Designing a minibinder against a Streptomyces amidohydrolase family protein

The target, an amidohydrolase family protein from Streptomyces, has this sequence: PGAGGPPGVTVPGVPNFLCDFLLDTTRAAANMIRNRTLDRFPNLSVILPHGGGFLPHIATRLEAFAGSFDPPVDPAVVRDHLHRFYYDTAGPMSPAGTLLATVDPARILFGSDWPACPADVVTDVAVPALAADPALTPALRRAVNRENALRLMPRLVRA

The starting binder has this sequence: GELTIVADDVPEMEELLDFVKELLDNDDNFEIDIFVFPDDDDDDDVYVRVSDTSNEEILEKLLEAIDIAEELGAVLVATLRRRR

Predicted complex (target, then binder):
């Protein structure tokens, strides 16, 4: 009986961006998996915000219950999509540890939805909690902070 | 949810266009932000937000951005979101 209210407000007194944005991302990614989007559009580079929402956390559950999708999904499709998405670490969670257990570190992008947000809405390219995350080695921190984005979009360094 | 898609060459831009067409065929409740990041340091970045308009105009603006990106040798970045 938490929120009990209309859609989009699940727990009174808890801002909706704490949970609902992550659920929105999770649902969008699950829908792309159901539609086999990355198989149908094999050259797209798709970046999921907020560390993929809850997607990396529930990766094993999605794979185990792939047959419960309508239509059913091959578990290999679930696994392949999870490894092919890029993950932006924007958000106040500990995504490095969860992401590193689930995804290739080269697909992790540090930032606040850069480059997809208009420049005037990008407020901070540093996330202190992520930057201080003990699960990141210095080499992984450099990759997450900058090098992965440079491989995807080389023009990031032009200014 | 938001989704961000990066297209760095013509085949990727054509796939982005086809993907957006599919989304718009099934739903008219999307906004799109389009960024063009040119290769040449002398060229300015281009930003377009398409909202409160028809799916036909969204596709027209995406096609224009693709033409610009191809001419400039640029990376095209699109952010798709549902209107709230």
């Amino acid at each position: 009986p938490g929120a009990g209210g209309p859609p989009g407000v699940t727990v009174p007194g808890v801002p909706n961006f704490l949970c609902d944005f992550l659920l929105d991302t999770t649902r969008a990614a699950a829908n792309m998996i159901r539609n086999r989007t990355l198989d149908r559009f094999p050259n797209l580079s798709v970046i999921l915000p907020h560390g993929g929402g809850f997607l990396p956390h529930i990766a094993t559950r999605l794979e185990a219950f792939a047959g419960s999708f309508d239509p059913p999904v091959d578990p290999a499709v679930v696994r392949d999509h999870l490894h092919r998405f890029y993950y932006d670490t924007a958000g106040p969670m500990s995504p490095a540890g969860t992401l590193l257990a689930t995804v290739d570190p080269a697909r992790i992008l540090f930032g606040s939805d850069w480059p997809a947000c208009p420049a005037d809405v990008v407020t901070d390219v540093a996330v202190p909690a992520l930057a201080a995350d003990p699960a990141l080695t210095p080499a992984l921190r450099r990759a997450v902070n900058r090098e992965n984005a440079l491989r995807l979009m080389p023009r990031l360094v032009r200014a | 949810g938001e989704l961000t898609i990066v297209a760095d060459d013509v085949p990727e831009m054509e796939e982005l266009l086809d993907f957006v067409k599919e989304l718009l065929d099934n739903d008219d409740n999307f906004e799109i932000d389009i960024f063009v990041f040119p290769d040449d340091d002398d060229d300015d970045d281009v930003y377009v937000r398409v909202s409160d308009t028809s799916n036909e105009e969204i596709l027209e603006k995406l096609l224009e951005a693709i033409d610009i990106a191809e001419e400039l040798g640029a990376v095209l970045v699109a952010t798709l979101r549902r209107r709230r």

Every structure, gain, loss and neutral effect described here is a computed estimate rather than a measurement.

Problem: What does D39A, in a binder loop, do to the starting design?

Solution: The two perform about equally in silico, so the parent sequence stays. Alanine gives up a salt bridge with target R155, while binder D8 gains contact with target P154. The bridge appears dispensable.

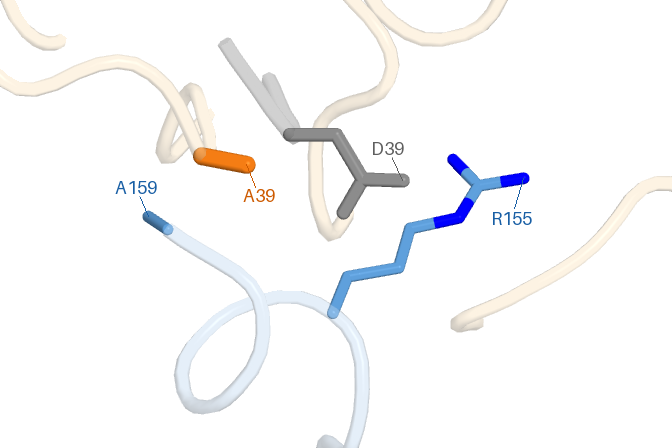
D39A beside target R155 and A159, with the old side chain gray, the new one orange and target residues blue. Here and below, any dashes link polar atoms that lie close in one sampled model; the text counts only contacts that most of the models share.

Problem: How does L16M/D41N, in the binder's first helix and a loop, fare?

Solution: It underperforms in silico and is dropped. The original residues only graze target L44 and R158, respectively. The variant has no reliable modelled pose, and such faint contacts do not explain why.

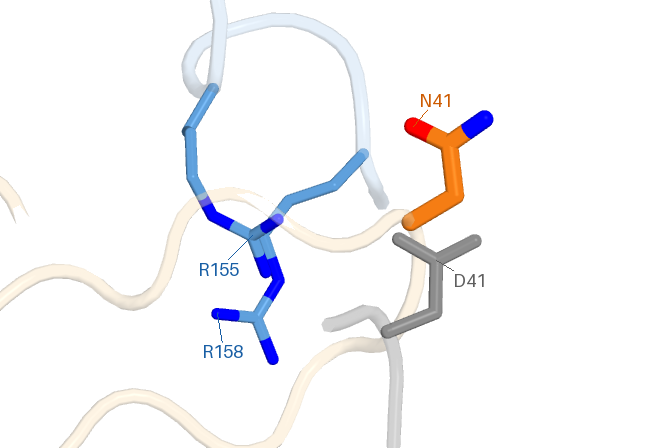
D41N near target R155 and R158, superimposed on the parent's pose.

Problem: What follows from P38F, in the binder's second strand?

Solution: The design underperforms by a wide margin in silico and cannot be placed with confidence. Proline hardly reaches target R158, so its value may lie in constraining the binder's backbone.

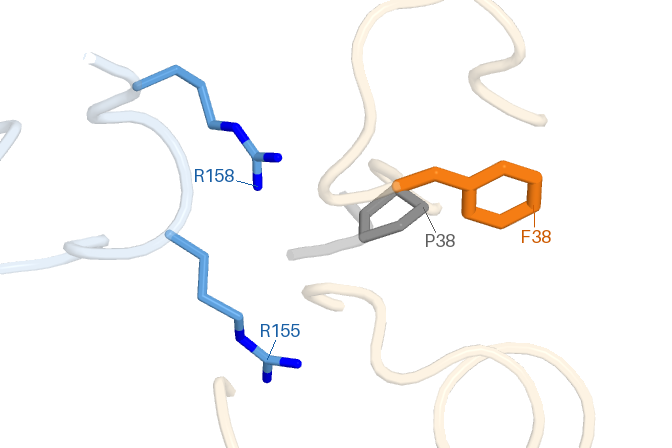
P38F with target R155 and R158.

Problem: What about L3F, in the first strand?

Solution: This design far outperforms the parent sequence in silico and takes its place. Both side chains rest against target M32, and binder I5 actually loses contact with target L44. The larger aromatic ring plausibly fills the hydrophobic space beside M32 better.

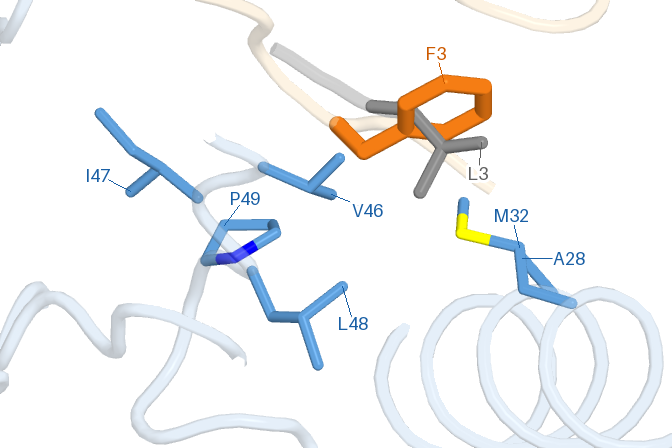
L3F among target A28, M32 and V46 through P49.

Problem: How does D18K/F35S/F37H, spanning the first helix and second strand, compare?

Solution: In silico, it underperforms the L3F parent. Binder position 18 loosens from target F41, position 35 leaves target P115 and A116, and position 37 withdraws from target L156. Lost packing probably costs something, though no replacement is isolated.

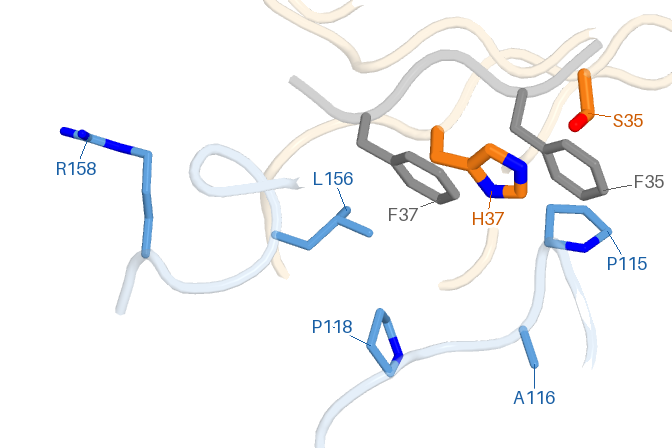
F35S and F37H near target P115, A116 and L156.

Problem: What happens with G1N/D8E/F19H, in two loops and the first helix?

Solution: It underperforms heavily in silico, with no dependable pose. Binder G1 and D8 have only glancing contacts in the parent, whereas F19 nestles against target T37, F41 and L44. A more polar ring on that largely hydrophobic patch is the likeliest culprit.

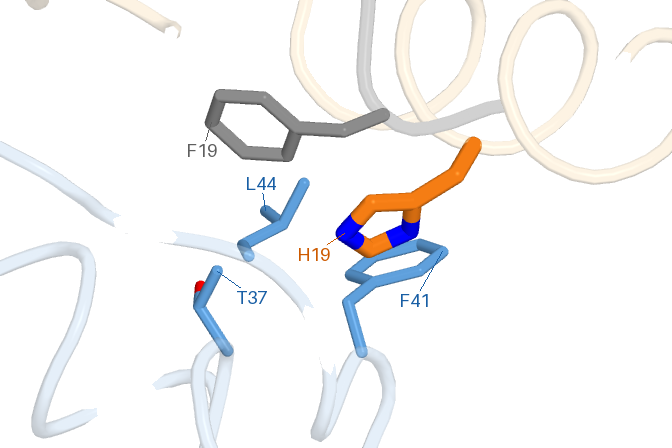
F19H with target T37, F41 and L44, overlaid on the parent's pose.

Problem: Where does E15K/E22D/G73Y, in the first helix and a later loop, leave us?

Solution: The variant greatly underperforms in silico, and its placement is uncertain. Binder E15 normally hydrogen-bonds to target N43 and the backbone of N43 and L44, while E22 pairs with target R40. Lysine cannot accept hydrogen bonds, and aspartate has less reach, so either could matter. Binder G73 has no lasting contact to lose.

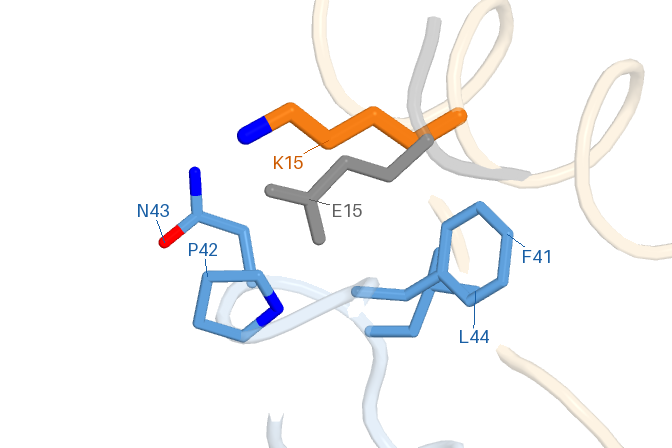
E15K beside target F41, P42, N43 and L44.

Problem: What is the effect of L16A/D18E/A74T, in the first helix and fourth strand?

Solution: It underperforms the parent sequence in silico. Binder T74 gains a backbone hydrogen bond to target R155, but position 18 slackens against target F41 and binder E15 loses packing with target L44. Position 16 remains marginal. The losses along the helix may outweigh the new bond.

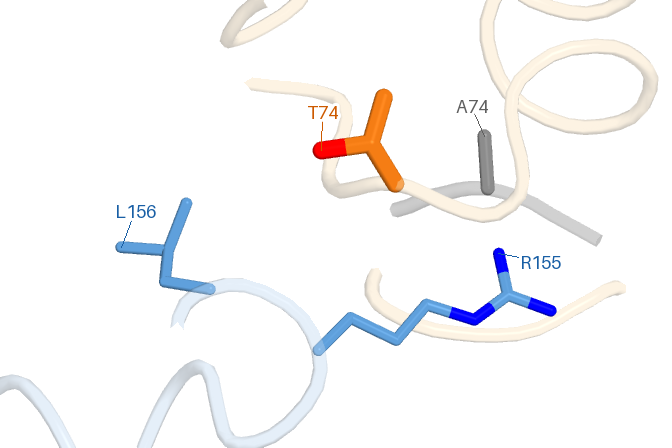
A74T with target R155 and L156.

Problem: How does F19S/T79S, in the same helix and strand, perform?

Solution: It underperforms severely in silico. Of the three target residues that binder F19 covers, serine keeps only F41, losing T37 and L44. Binder position 79 sheds just a faint contact with target P115, which suggests that the missing ring matters more.

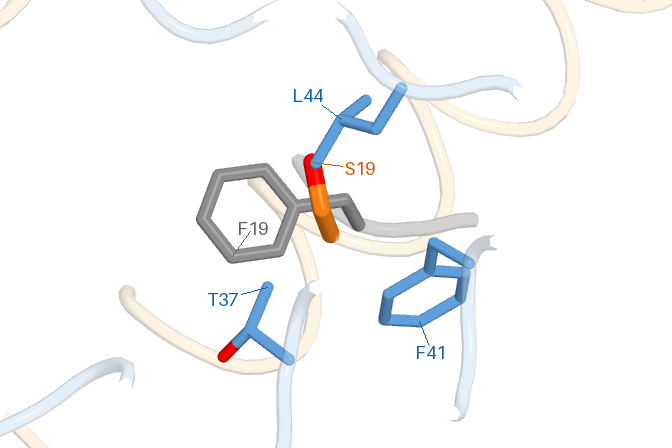
F19S facing target T37, F41 and L44.

Problem: What comes of G1K/F35W, at the binder's amino terminus and in its second strand?

Solution: In silico, the design underperforms by a long way. Tryptophan retains target A116 but loses P115, and lysine merely brushes target T25 and P49. These modest shifts do not explain so large a drop.

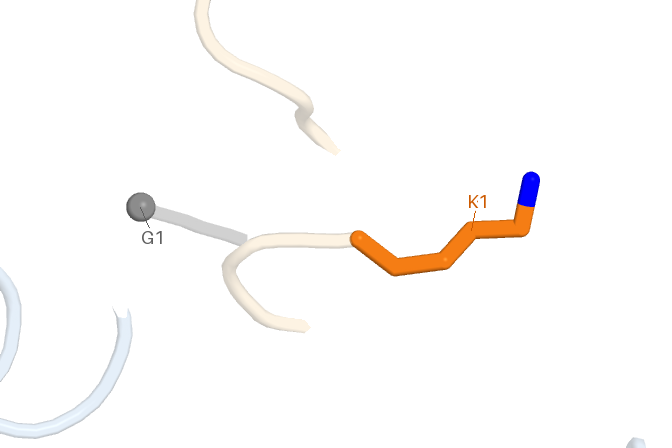
G1K, with the old binder overlaid on the new pose and no target residue near enough to draw.

Problem: How does E2L/I5Q, both in the first strand, turn out?

Solution: It substantially underperforms in silico. Leucine loosens the contact that binder E2 makes with target P49. Glutamine reaches target L44, but binder E15 loses packing there and V6 leaves target L152. A polar side chain may be poorly suited to lying against leucine.

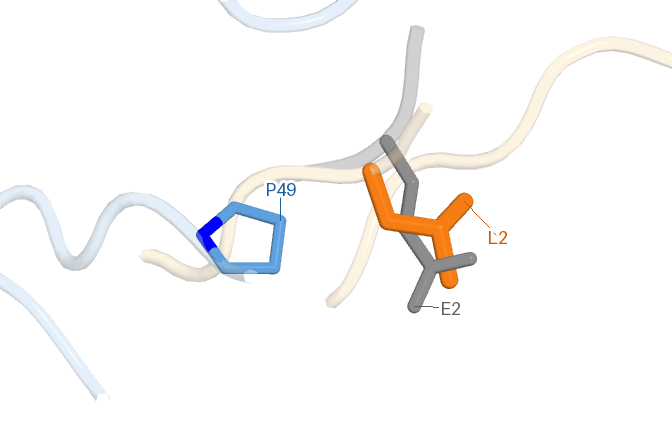
E2L next to target P49.

Problem: What does I5N/E12T/T79V, in two strands and the first helix, produce?

Solution: This design also underperforms sharply in silico and lacks a trustworthy pose. In the parent, binder I5 skims target L44 through V46, E12 lies against target N43, and T79 scarcely meets target P115. Polarity at position 5 is again a suspect, without being isolated.

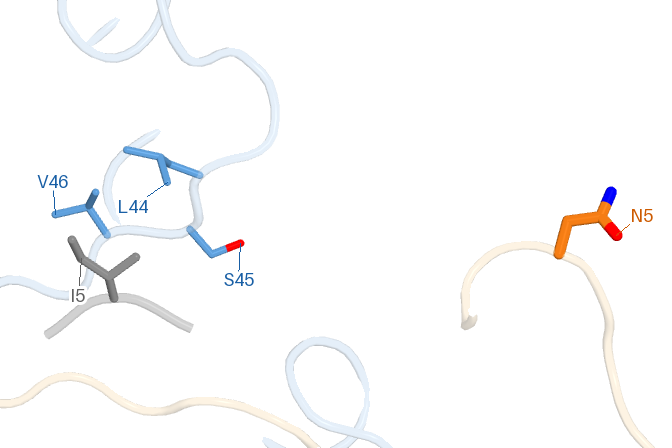
I5N beside target L44, S45 and V46, superimposed on the parent's pose.

Problem: What happens when E2M/D39A alters the first strand and a loop together?

Solution: The design outperforms the parent sequence in silico, and both replacements join L3F. Binder position 2 trades target P49 for packing against D24 and A28, plus a backbone hydrogen bond to T25. Binder I5 and V6 gain contacts with target L44 and I47, while A39 largely releases target R155. Since D39A alone is neutral in the starting design, methionine probably supplies the gain.

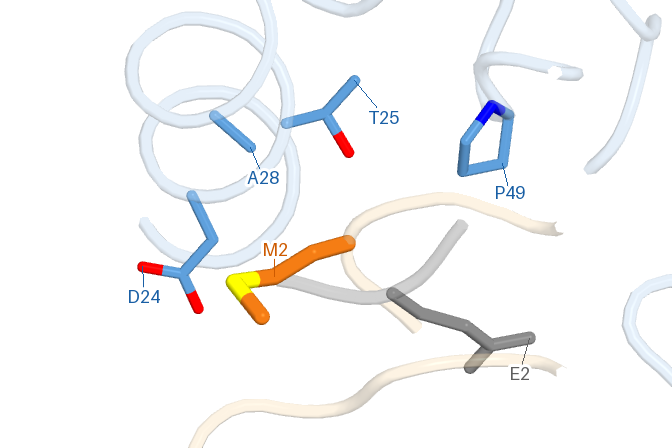
E2M among target D24, T25, A28 and P49.

Problem: How does M2E/F19Y, in the first strand and first helix, compare with this parent?

Solution: It underperforms in silico. Glutamate keeps the bond to target T25 but loses A28 and puts negative charge beside target D24. Tyrosine keeps target T37, F41 and L44 but loses M32. Either could contribute.

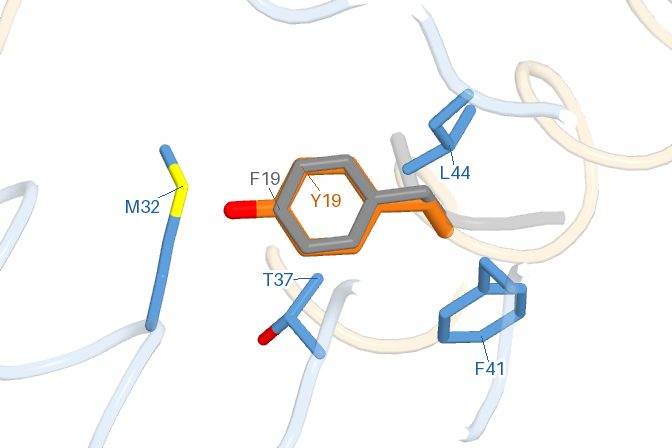
F19Y with target M32, T37, F41 and L44.

Problem: And M2F/F19L, at the same positions?

Solution: It too underperforms in silico. Phenylalanine retains the bond to target T25 but exchanges D24 and A28 for P49 and H50, and leucine at binder position 19 misses target M32. Hydrophobicity alone seems insufficient, with shape also counting.

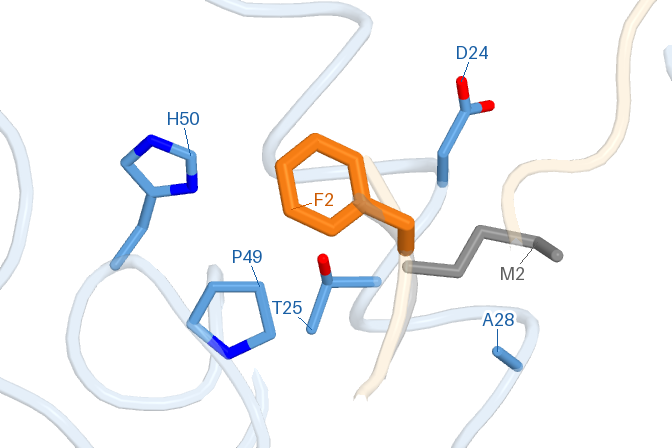
M2F among target D24, T25, A28, P49 and H50.

Problem: What is the result of T4K/I5L/D8N, in the first strand and the following loop?

Solution: In silico, it outperforms the parent sequence, and all three replacements are kept. Lysine preserves backbone pairing with target I47 and adds a salt bridge to target D88. Leucine maintains hydrophobic contact with target L44. Asparagine gives up packing along target M153 through R155, but keeps a backbone hydrogen bond to R155 and adds a bond to the L152 backbone. The new polar contacts may help, though the credit cannot be divided.

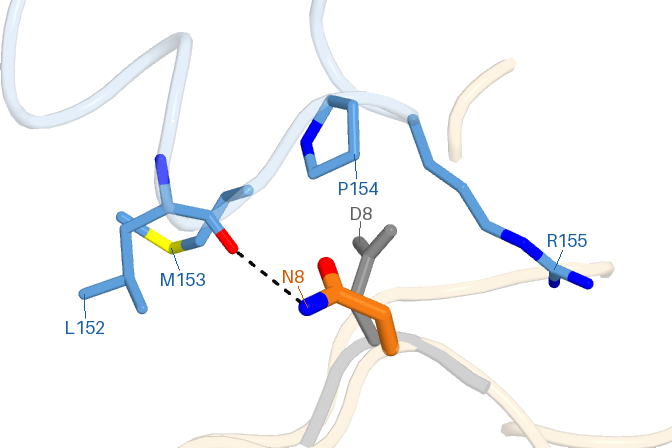
D8N beside target L152, M153, P154 and R155.

This design, E2M/L3F/T4K/I5L/D8N/D39A, is the best overall, far outperforming the start in silico with a confidently predicted interface. Its sequence is: GMFKLVANDVPEMEELLDFVKELLDNDDNFEIDIFVFPADDDDDDVYVRVSDTSNEEILEKLLEAIDIAEELGAVLVATLRRRR

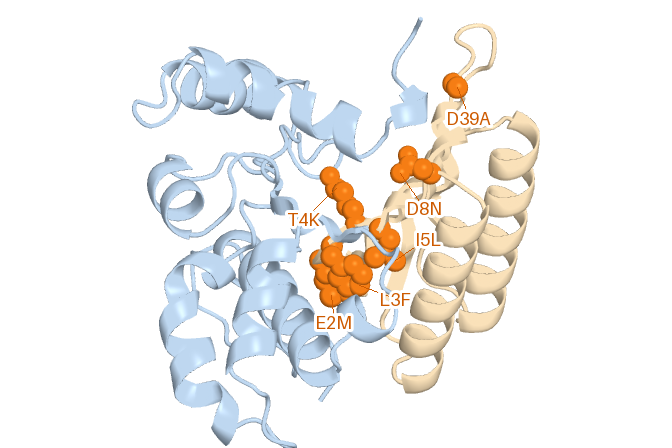
The final complex, with the target pale blue, the binder pale orange and side chains that differ from the start as orange spheres.

The predictions favor a binder whose first strand pairs, through positions 4 and 6, with the backbone of target I47 and S45. Along that strand they favor flexible methionine at 2 beside target D24, phenylalanine at 3 against target A28 and M32 (the only gain isolated to one replacement), lysine at 4 for target D88, and aliphatic residues at 5 and 6 against target L44, L152 and M153. Asparagine at binder position 8 bonds to the nearby target backbone.

On the binder's helix, the predictions favor keeping E15 for hydrogen bonds around target N43, F19 for the patch formed by target M32, T37, F41 and L44, and E22 for target R40. They argue against P38F and, less firmly because the replacements come in groups, against polar residues at binder position 5, charge reversal at 15, and removing phenylalanine from 19, 35 or 37.